A phenylalanine, the only aromatic residue in the site, sits midway along a helical stretch of the target, a DUF4355 domain-containing protein from a Dehalococcoidia bacterium. Around it, leucines, valines and a methionine form a greasy stripe bordered by glutamates and arginines. The binder is a 68-residue minibinder whose two helices lie along this stripe. Every structure and binding outcome here is computed, and none has been measured.

Target sequence: MNEETKELEGAESVDPLEGRIAELEGELAQFQQSMAVREEEVKGEVAALKEKLSSAAGKYRALILAGAPEVPEELVKGETPDEVEASFAAAREMVEKVRRQLEAKAQAERVPAGAPARTPPDLGALSPSEKIAYALATRQG

Starting binder: SEEALRRLRRIQRYLGELMRRAAGLEEAAEAVGTEPGRRIARRERRRLEERARVMREVLRRIREEAAR

Modelled complex:
Amino acid sequence: MNEETKELEGAESVDPLEGRIAELEGELAQFQQSMAVREEEVKGEVAALKEKLSSAAGKYRALILAGAPEVPEELVKGETPDEVEASFAAAREMVEKVRRQLEAKAQAERVPAGAPARTPPDLGALSPSEKIAYALATRQG
Amino acid sequence: SEEALRRLRRIQRYLGELMRRAAGLEEAAEAVGTEPGRRIARRERRRLEERARVMREVLRRIREEAAR
């Protein structure tokens, strides 16, 4: 126990605050130093994930379109497999709606209405059903 | 003291700057445009903001002690 030491410690009573400030400054410097590295790591992780999902979506799209030749490929889009699946469901609904409309039109045309129309062009066959099949399988068998 | 107050103001300014950079992580992930990617950036933003929030509380306590 030293009386001179006690006097110096009394004059240094501000030291506890300075020590805490210095500690906080050290933590801040560490935080700041690591921030740029962490930012780059997160950016890289996000970019790699996007590439992986985009690749999977492309493979999934090819698979479901191969199993559904009646669905035009331009109607199925997405950057993730989930987006592709939702797009495909919507595209299938659209194709089914068109199919029902053409079936209703074909039913109405079975009743004679005067002159059977031989409308150009004939190359896609005249029936509405053949026109859909032509459009859906333009270059396809 | 006056030097201590200047150091505390500097710390407060830097913490604000780090909080803004943490918020920028979600903005960058939004540009990439995938939900899993946004989730990664949001998780990291929350982690960084929590670290900064803890340091702000320590700063507040030191300021209160210095004001006595």

Each design makes substitutions in the template, meaning the best binder so far, and is compared with it.

Might I11G be expected to weaken binding? The binder's Ile11, in its first helix, rests against the target's Leu24, Glu25 and Leu28.

Prediction: Yes, much poorer binding is expected, and no reliable pose emerges. Glycine probably leaves a hole over the leucines and loosens the helix.

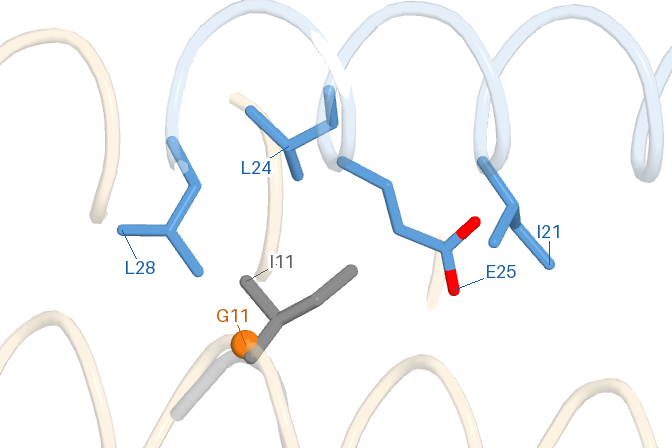
I11G is overlaid on the template's pose near target Ile21, Leu24, Glu25 and Leu28, with the old side chain gray, the new residue orange and the target's residues blue. Only one of the repeated predictions is pictured each time, with dashes for its possible hydrogen bonds; the text goes by what most predictions agree on, which may be fewer bonds.

Is A29V likely to hurt the interaction? Late in the first helix, the binder's Ala29 just grazes the target's Val46.

Prediction: Yes, it likely does, and the placement becomes uncertain. So light a contact explains little, though branched valine may suit the helix less well than alanine.

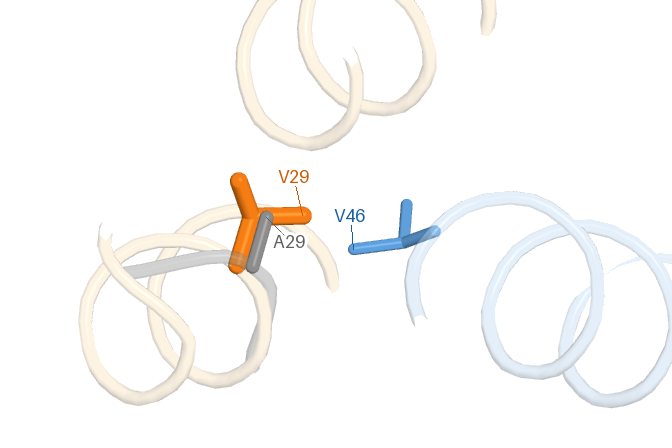
A29V is overlaid on the template's pose beside target Val46.

Is R7M/I62F favourable or unfavourable? The binder's Arg7 touches the target's Ile21 and forms a salt bridge with Glu25, while its Ile62, in the second helix, meets the target's Arg20 and Ile21.

Prediction: Strongly unfavourable, with no dependable pose. Losing the salt bridge could be responsible, but the two substitutions cannot be separated.

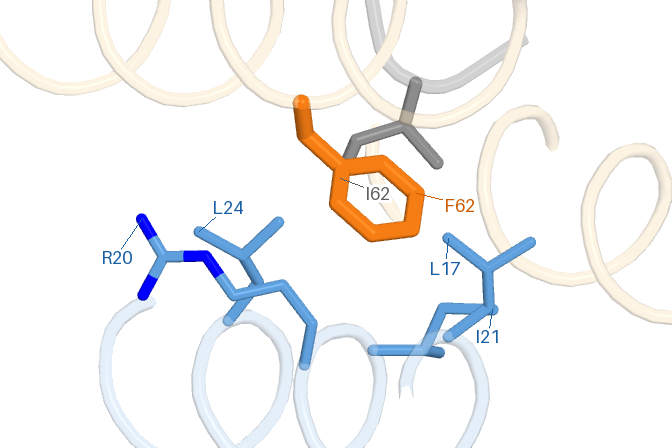
I62F is shown with target Leu17, Arg20, Ile21 and Leu24.

What is the binding consequence of M55V? The binder's Met55 reaches from the second helix to the target's Leu24, Glu27, Leu28 and Phe31.

Prediction: Reduced binding, without a settled pose. Valine is probably too short to cover the patch that flexible methionine spans.

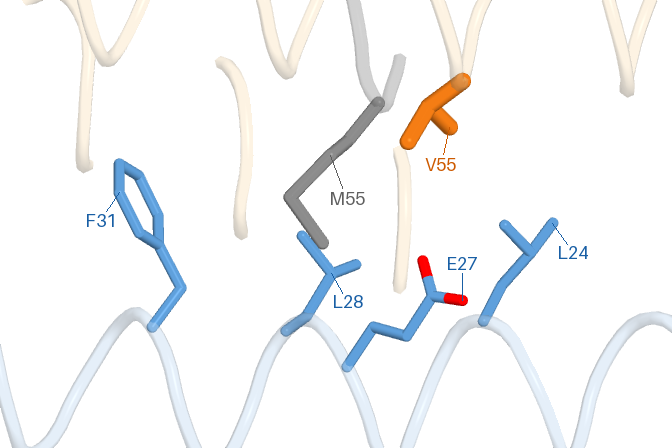
M55V is shown with target Leu24, Glu27, Leu28 and Phe31.

How does V58A change binding? One turn further along, the binder's Val58 leans on the target's Leu24.

Prediction: It boosts binding, and this design becomes the template. Ala58 only brushes Leu24, and the binder's Leu48 loses contact with the target's Met35. These contacts do not explain the gain, although alanine may steady the helix or let it settle differently.

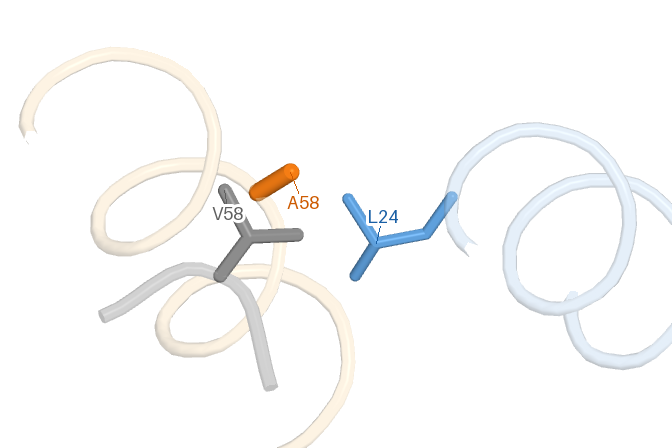
V58A is shown beside target Leu24.

Might R21F/E65M be expected to bind more poorly? The binder's Arg21 lies against the target's Met35 and pairs with Glu39. Near the binder's far end, Glu65 touches the target's Leu17 and pairs with Arg20.

Prediction: Yes, far more poorly, and no trustworthy pose is found. Both substitutions remove a charged partner for the target, so either could be costly.

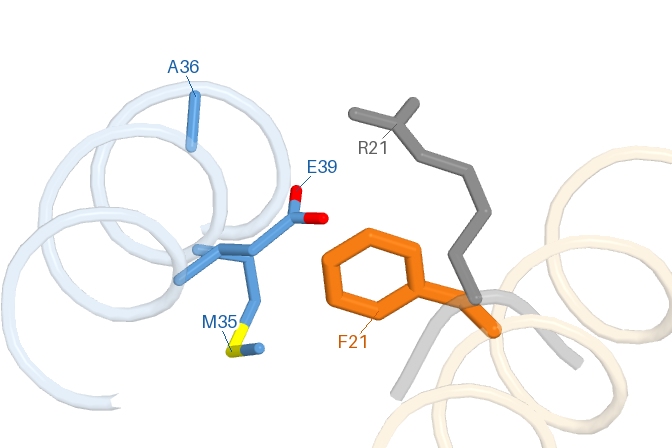
R21F is shown with target Met35, Ala36 and Glu39.

Would R43M harm the interaction? In the current template, the binder's Arg43, early in the second helix, forms a salt bridge with the target's Glu45.

Prediction: Yes, harm is likely. Met43 finds no lasting contact with the target, which suggests that the charge is what makes arginine useful here.

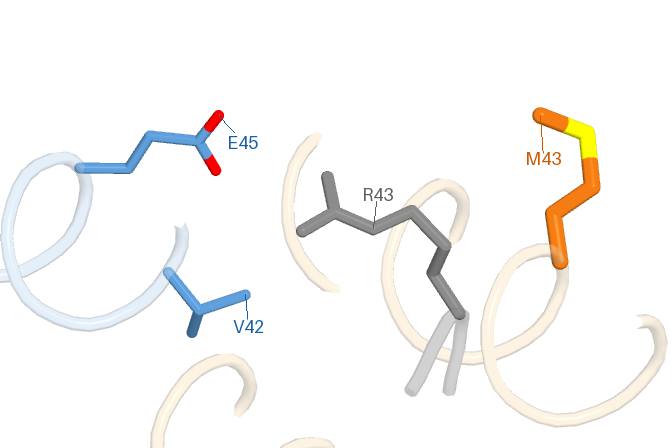
R43M is shown with target Val42 and Glu45.

Does R21V count as favourable or unfavourable? This time the binder's Arg21, with its links to the target's Met35 and Glu39, is replaced alone.

Prediction: Highly unfavourable, and the complex has no reliable pose. Valine presumably fails because it offers neither charge for Glu39 nor much reach toward Met35.

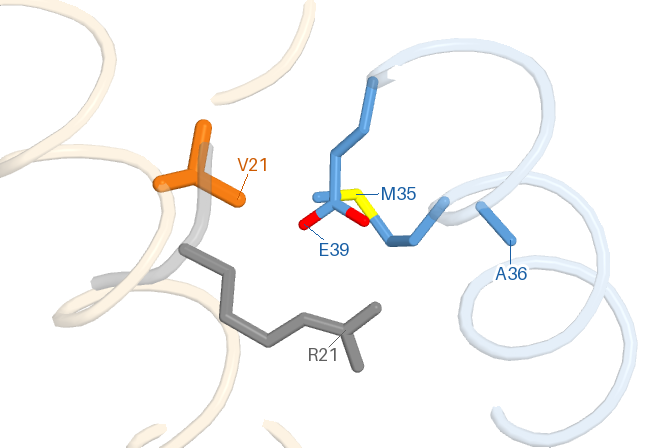
R21V is overlaid on the template's pose near target Met35, Ala36 and Glu39.

What does L18V/L25F mean for binding? In the first helix, the binder's Leu18 nestles among the target's Leu28, Phe31 and Gln32, and its Leu25 among Arg38, Glu39 and Val42.

Prediction: Greatly reduced binding, with no convincing placement. Valine may leave a gap, or phenylalanine may crowd its neighbours, but neither is tested alone.

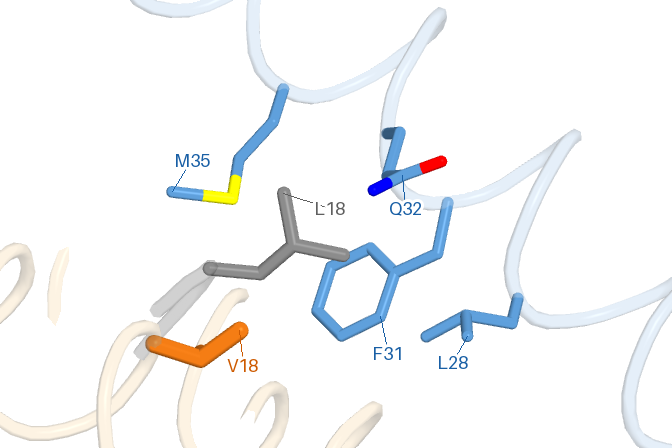
L18V is shown with target Leu28, Phe31, Gln32 and Met35.

How does R7M/I62V alter binding? The binder's Arg7 now pairs with the target's Glu18 and Glu25 while touching Ile21, and its Ile62 still meets the target's Arg20 and Ile21.

Prediction: It erodes binding severely, leaving the pose unresolved. R7M has now fared badly alongside both a larger and a smaller residue at position 62, which casts suspicion on losing the arginine without proving the point.

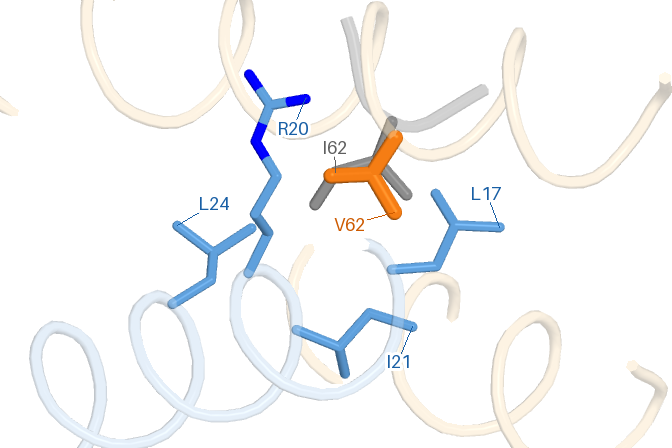
I62V is overlaid on the template's pose near target Leu17, Arg20, Ile21 and Leu24.

Might R21E be expected to weaken binding? It reverses the charge of the binder's Arg21, which lies on the target's Met35 and bridges to Glu39.

Prediction: Yes, far poorer binding is expected, again without a credible pose. Glutamate probably repels Glu39. Every replacement tried here removes the positive charge, and every design carrying one suffers heavily.

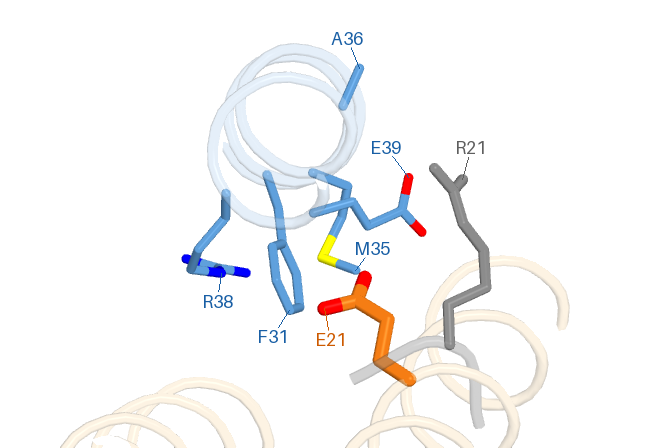
R21E is overlaid on the template's pose near target Phe31, Met35, Arg38 and Glu39.

Is I62Y likely to hurt the interaction? The binder's Ile62, next to the target's Arg20 and Ile21, is now changed by itself.

Prediction: No, the interaction probably stays about the same, and the template stands. Tyr62 keeps Arg20 but trades Ile21 for the target's Leu17 and Leu24. A ring evidently can fit, which adds to the suspicion around R7M in the earlier pairs.

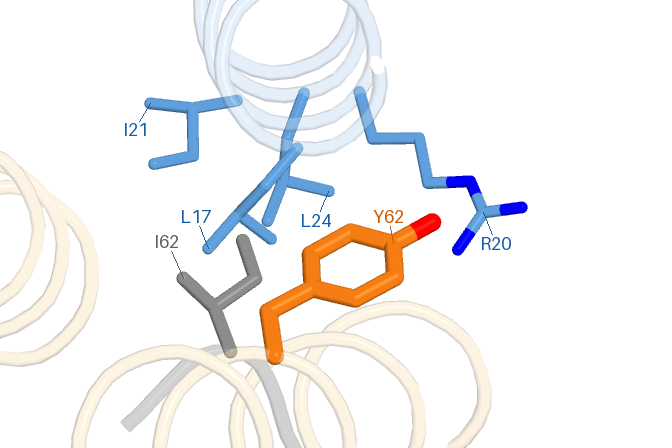
I62Y is shown with target Leu17, Arg20, Ile21 and Leu24.

Is A22L favourable or unfavourable? The binder's Ala22, midway along the first helix, sits against the target's Met35.

Prediction: Neither; it looks neutral and is not kept. Leu22 only skims Met35, while the binder's Met55 gains contact with the target's Phe31. The extra bulk seems to add little useful packing.

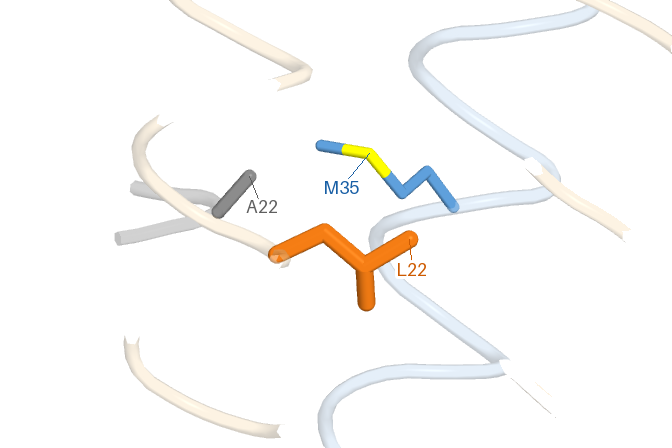
A22L is shown beside target Met35.

What is the binding consequence of Y14D/L59Q? The binder's Tyr14, in the first helix, covers the target's Leu28 and Gln32, and its Leu59, in the second, touches the target's Leu24.

Prediction: Enhanced binding, so both substitutions enter the template. Asp14 and Gln59 touch those same residues only lightly, so the contacts do not account for the improvement. Shedding hydrophobic bulk may let the helices seat better, but neither substitution can claim the credit alone.

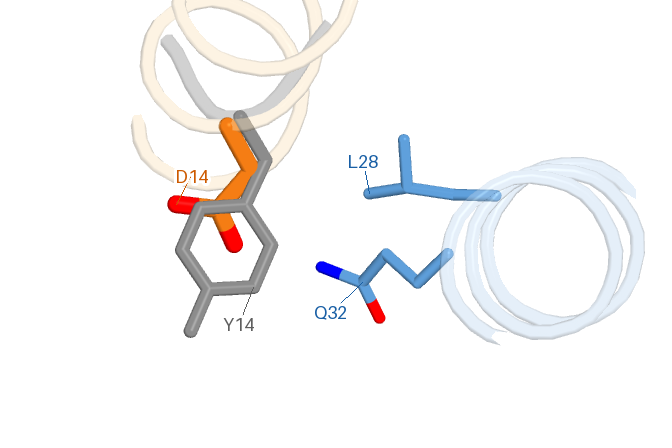
Y14D is shown near target Leu28 and Gln32, with the old binder overlaid on the new pose.

How does R47F change binding? The binder's Arg47, in the second helix, pairs with the target's Glu41 but also presses against the like-charged Arg38.

Prediction: It boosts binding and joins the template. Phe47 lies against the target's Phe31, Ser34, Met35 and Arg38. Relieving the repulsion and covering a hydrophobic patch probably outweigh the lost salt bridge.

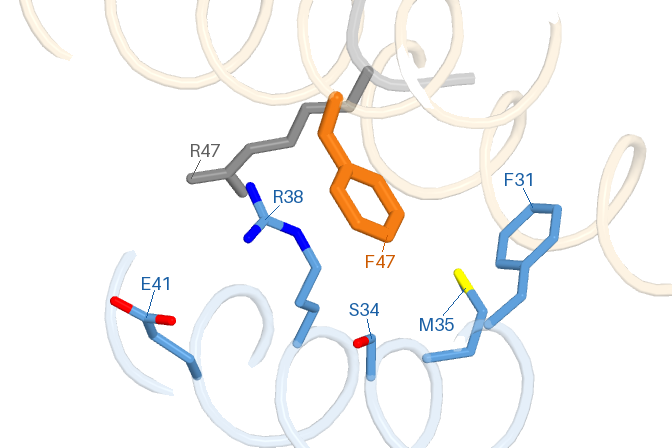
R47F is shown with target Phe31, Ser34, Met35, Arg38 and Glu41.

Might T34W/A66Y be expected to bind more poorly? The binder's Thr34, in the loop between its helices, touches the target's Leu53. At the opposite end, the binder's Ala66 grazes the target's Leu17.

Prediction: Yes, poorer binding is expected. Trp34 meets the target's Glu45 and Leu49 instead, Tyr66 rests on Leu17, and other contacts form near both ends. In the middle, however, the binder's Met19, Phe47 and Val54 lose the target's Phe31, Met35 and Glu27, respectively. Bulk at the ends may pry the centre loose.

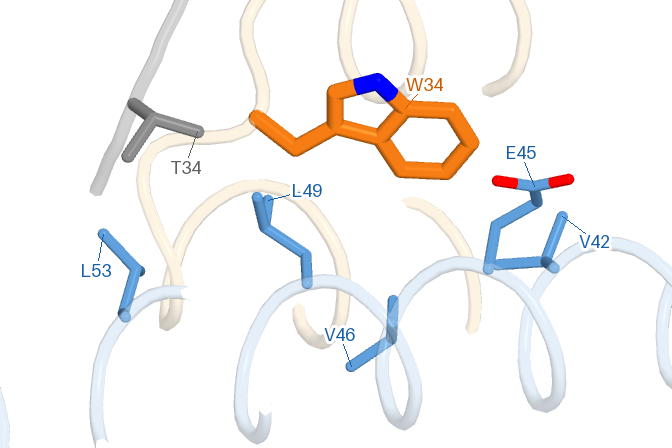
T34W is shown with target Glu45, Val46, Leu49 and Leu53.

Would E44K hurt the interaction? The binder's Glu44, in the second helix, forms a salt bridge with the target's Arg38 and touches Val42.

Prediction: Yes, it likely hurts a great deal. Lys44 keeps Val42 and pairs with the target's Glu45, but puts a positive charge beside Arg38. Despite contacts gained elsewhere, the binder's Leu18, Met19 and Ala22 lose the target's Leu28, Phe31 and Met35, respectively. Repulsion from Arg38 plausibly shifts the binder.

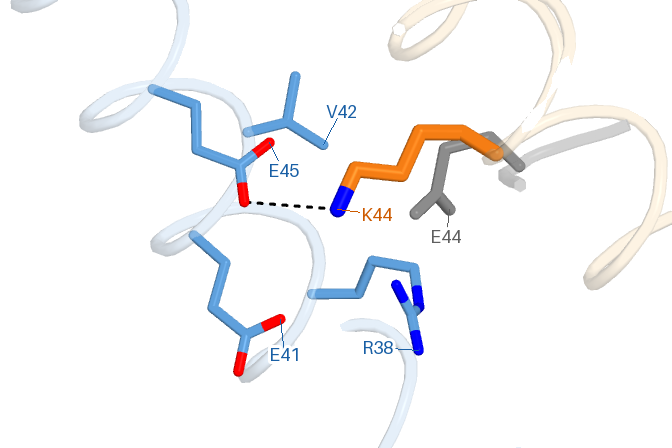
E44K is shown with target Arg38, Glu41, Val42 and Glu45.

Is R10M/R51K favourable or unfavourable? The binder's Arg10, in the first helix, pairs with the target's Glu25, and its Arg51, in the second, lies along the target's Phe31.

Prediction: Neither; it looks neutral, and the template stays. Met10 makes no persistent contact, while Lys51 still lies along Phe31. The lost salt bridge may be dispensable because the binder's Arg7 also serves Glu25.

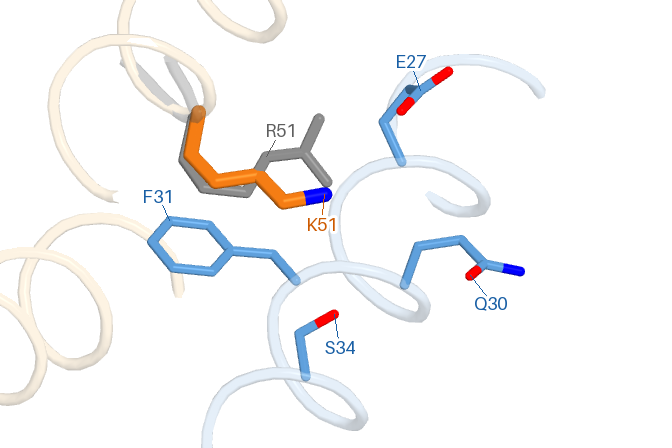
R51K is shown with target Glu27, Gln30, Phe31 and Ser34.

The best design overall carries Y14D/R47F/V58A/L59Q. It is predicted to bind far better than the starting binder, with a confidently modelled interface.

Final binder: SEEALRRLRRIQRDLGELMRRAAGLEEAAEAVGTEPGRRIARRERRFLEERARVMREAQRRIREEAAR

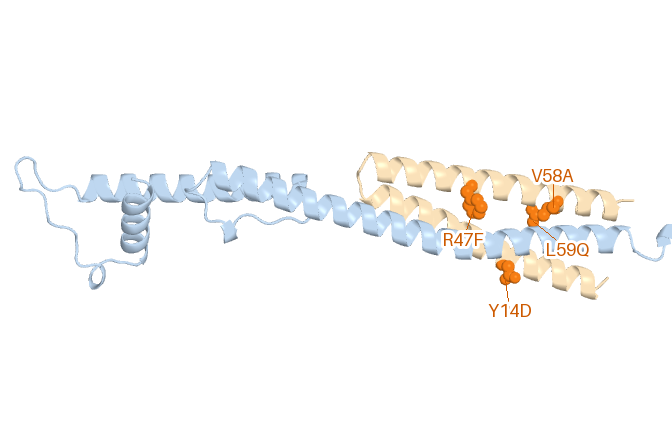
The final complex shows the target in pale blue and the binder in pale orange, with side chains that differ from the start as orange spheres.

The predictions favour a binder that covers the target's stripe from Leu24 through Leu28 and Phe31 to Met35 with well-fitted hydrophobic side chains. On the binder, that means isoleucine at 11, methionine at 55 and phenylalanine at 47, probably with the leucines at 18 and 25 retained. Beside the stripe, smaller or more polar residues do well in the models: alanine at 58, and aspartate at 14 together with glutamine at 59.

The predictions also favour matched charges along the borders. The binder's Arg21 faces the target's Glu39, its Arg43 faces Glu45, and its Glu44 faces Arg38. Its Arg7, near the target's Glu18 and Glu25, looks worth keeping too, while binder positions 10, 22, 51 and 62 appear to tolerate some change. The models argue against shortening the central hydrophobic side chains, placing valine at binder position 29, adding large rings at both ends together, and setting a positive residue at 44 or 47 beside the target's Arg38.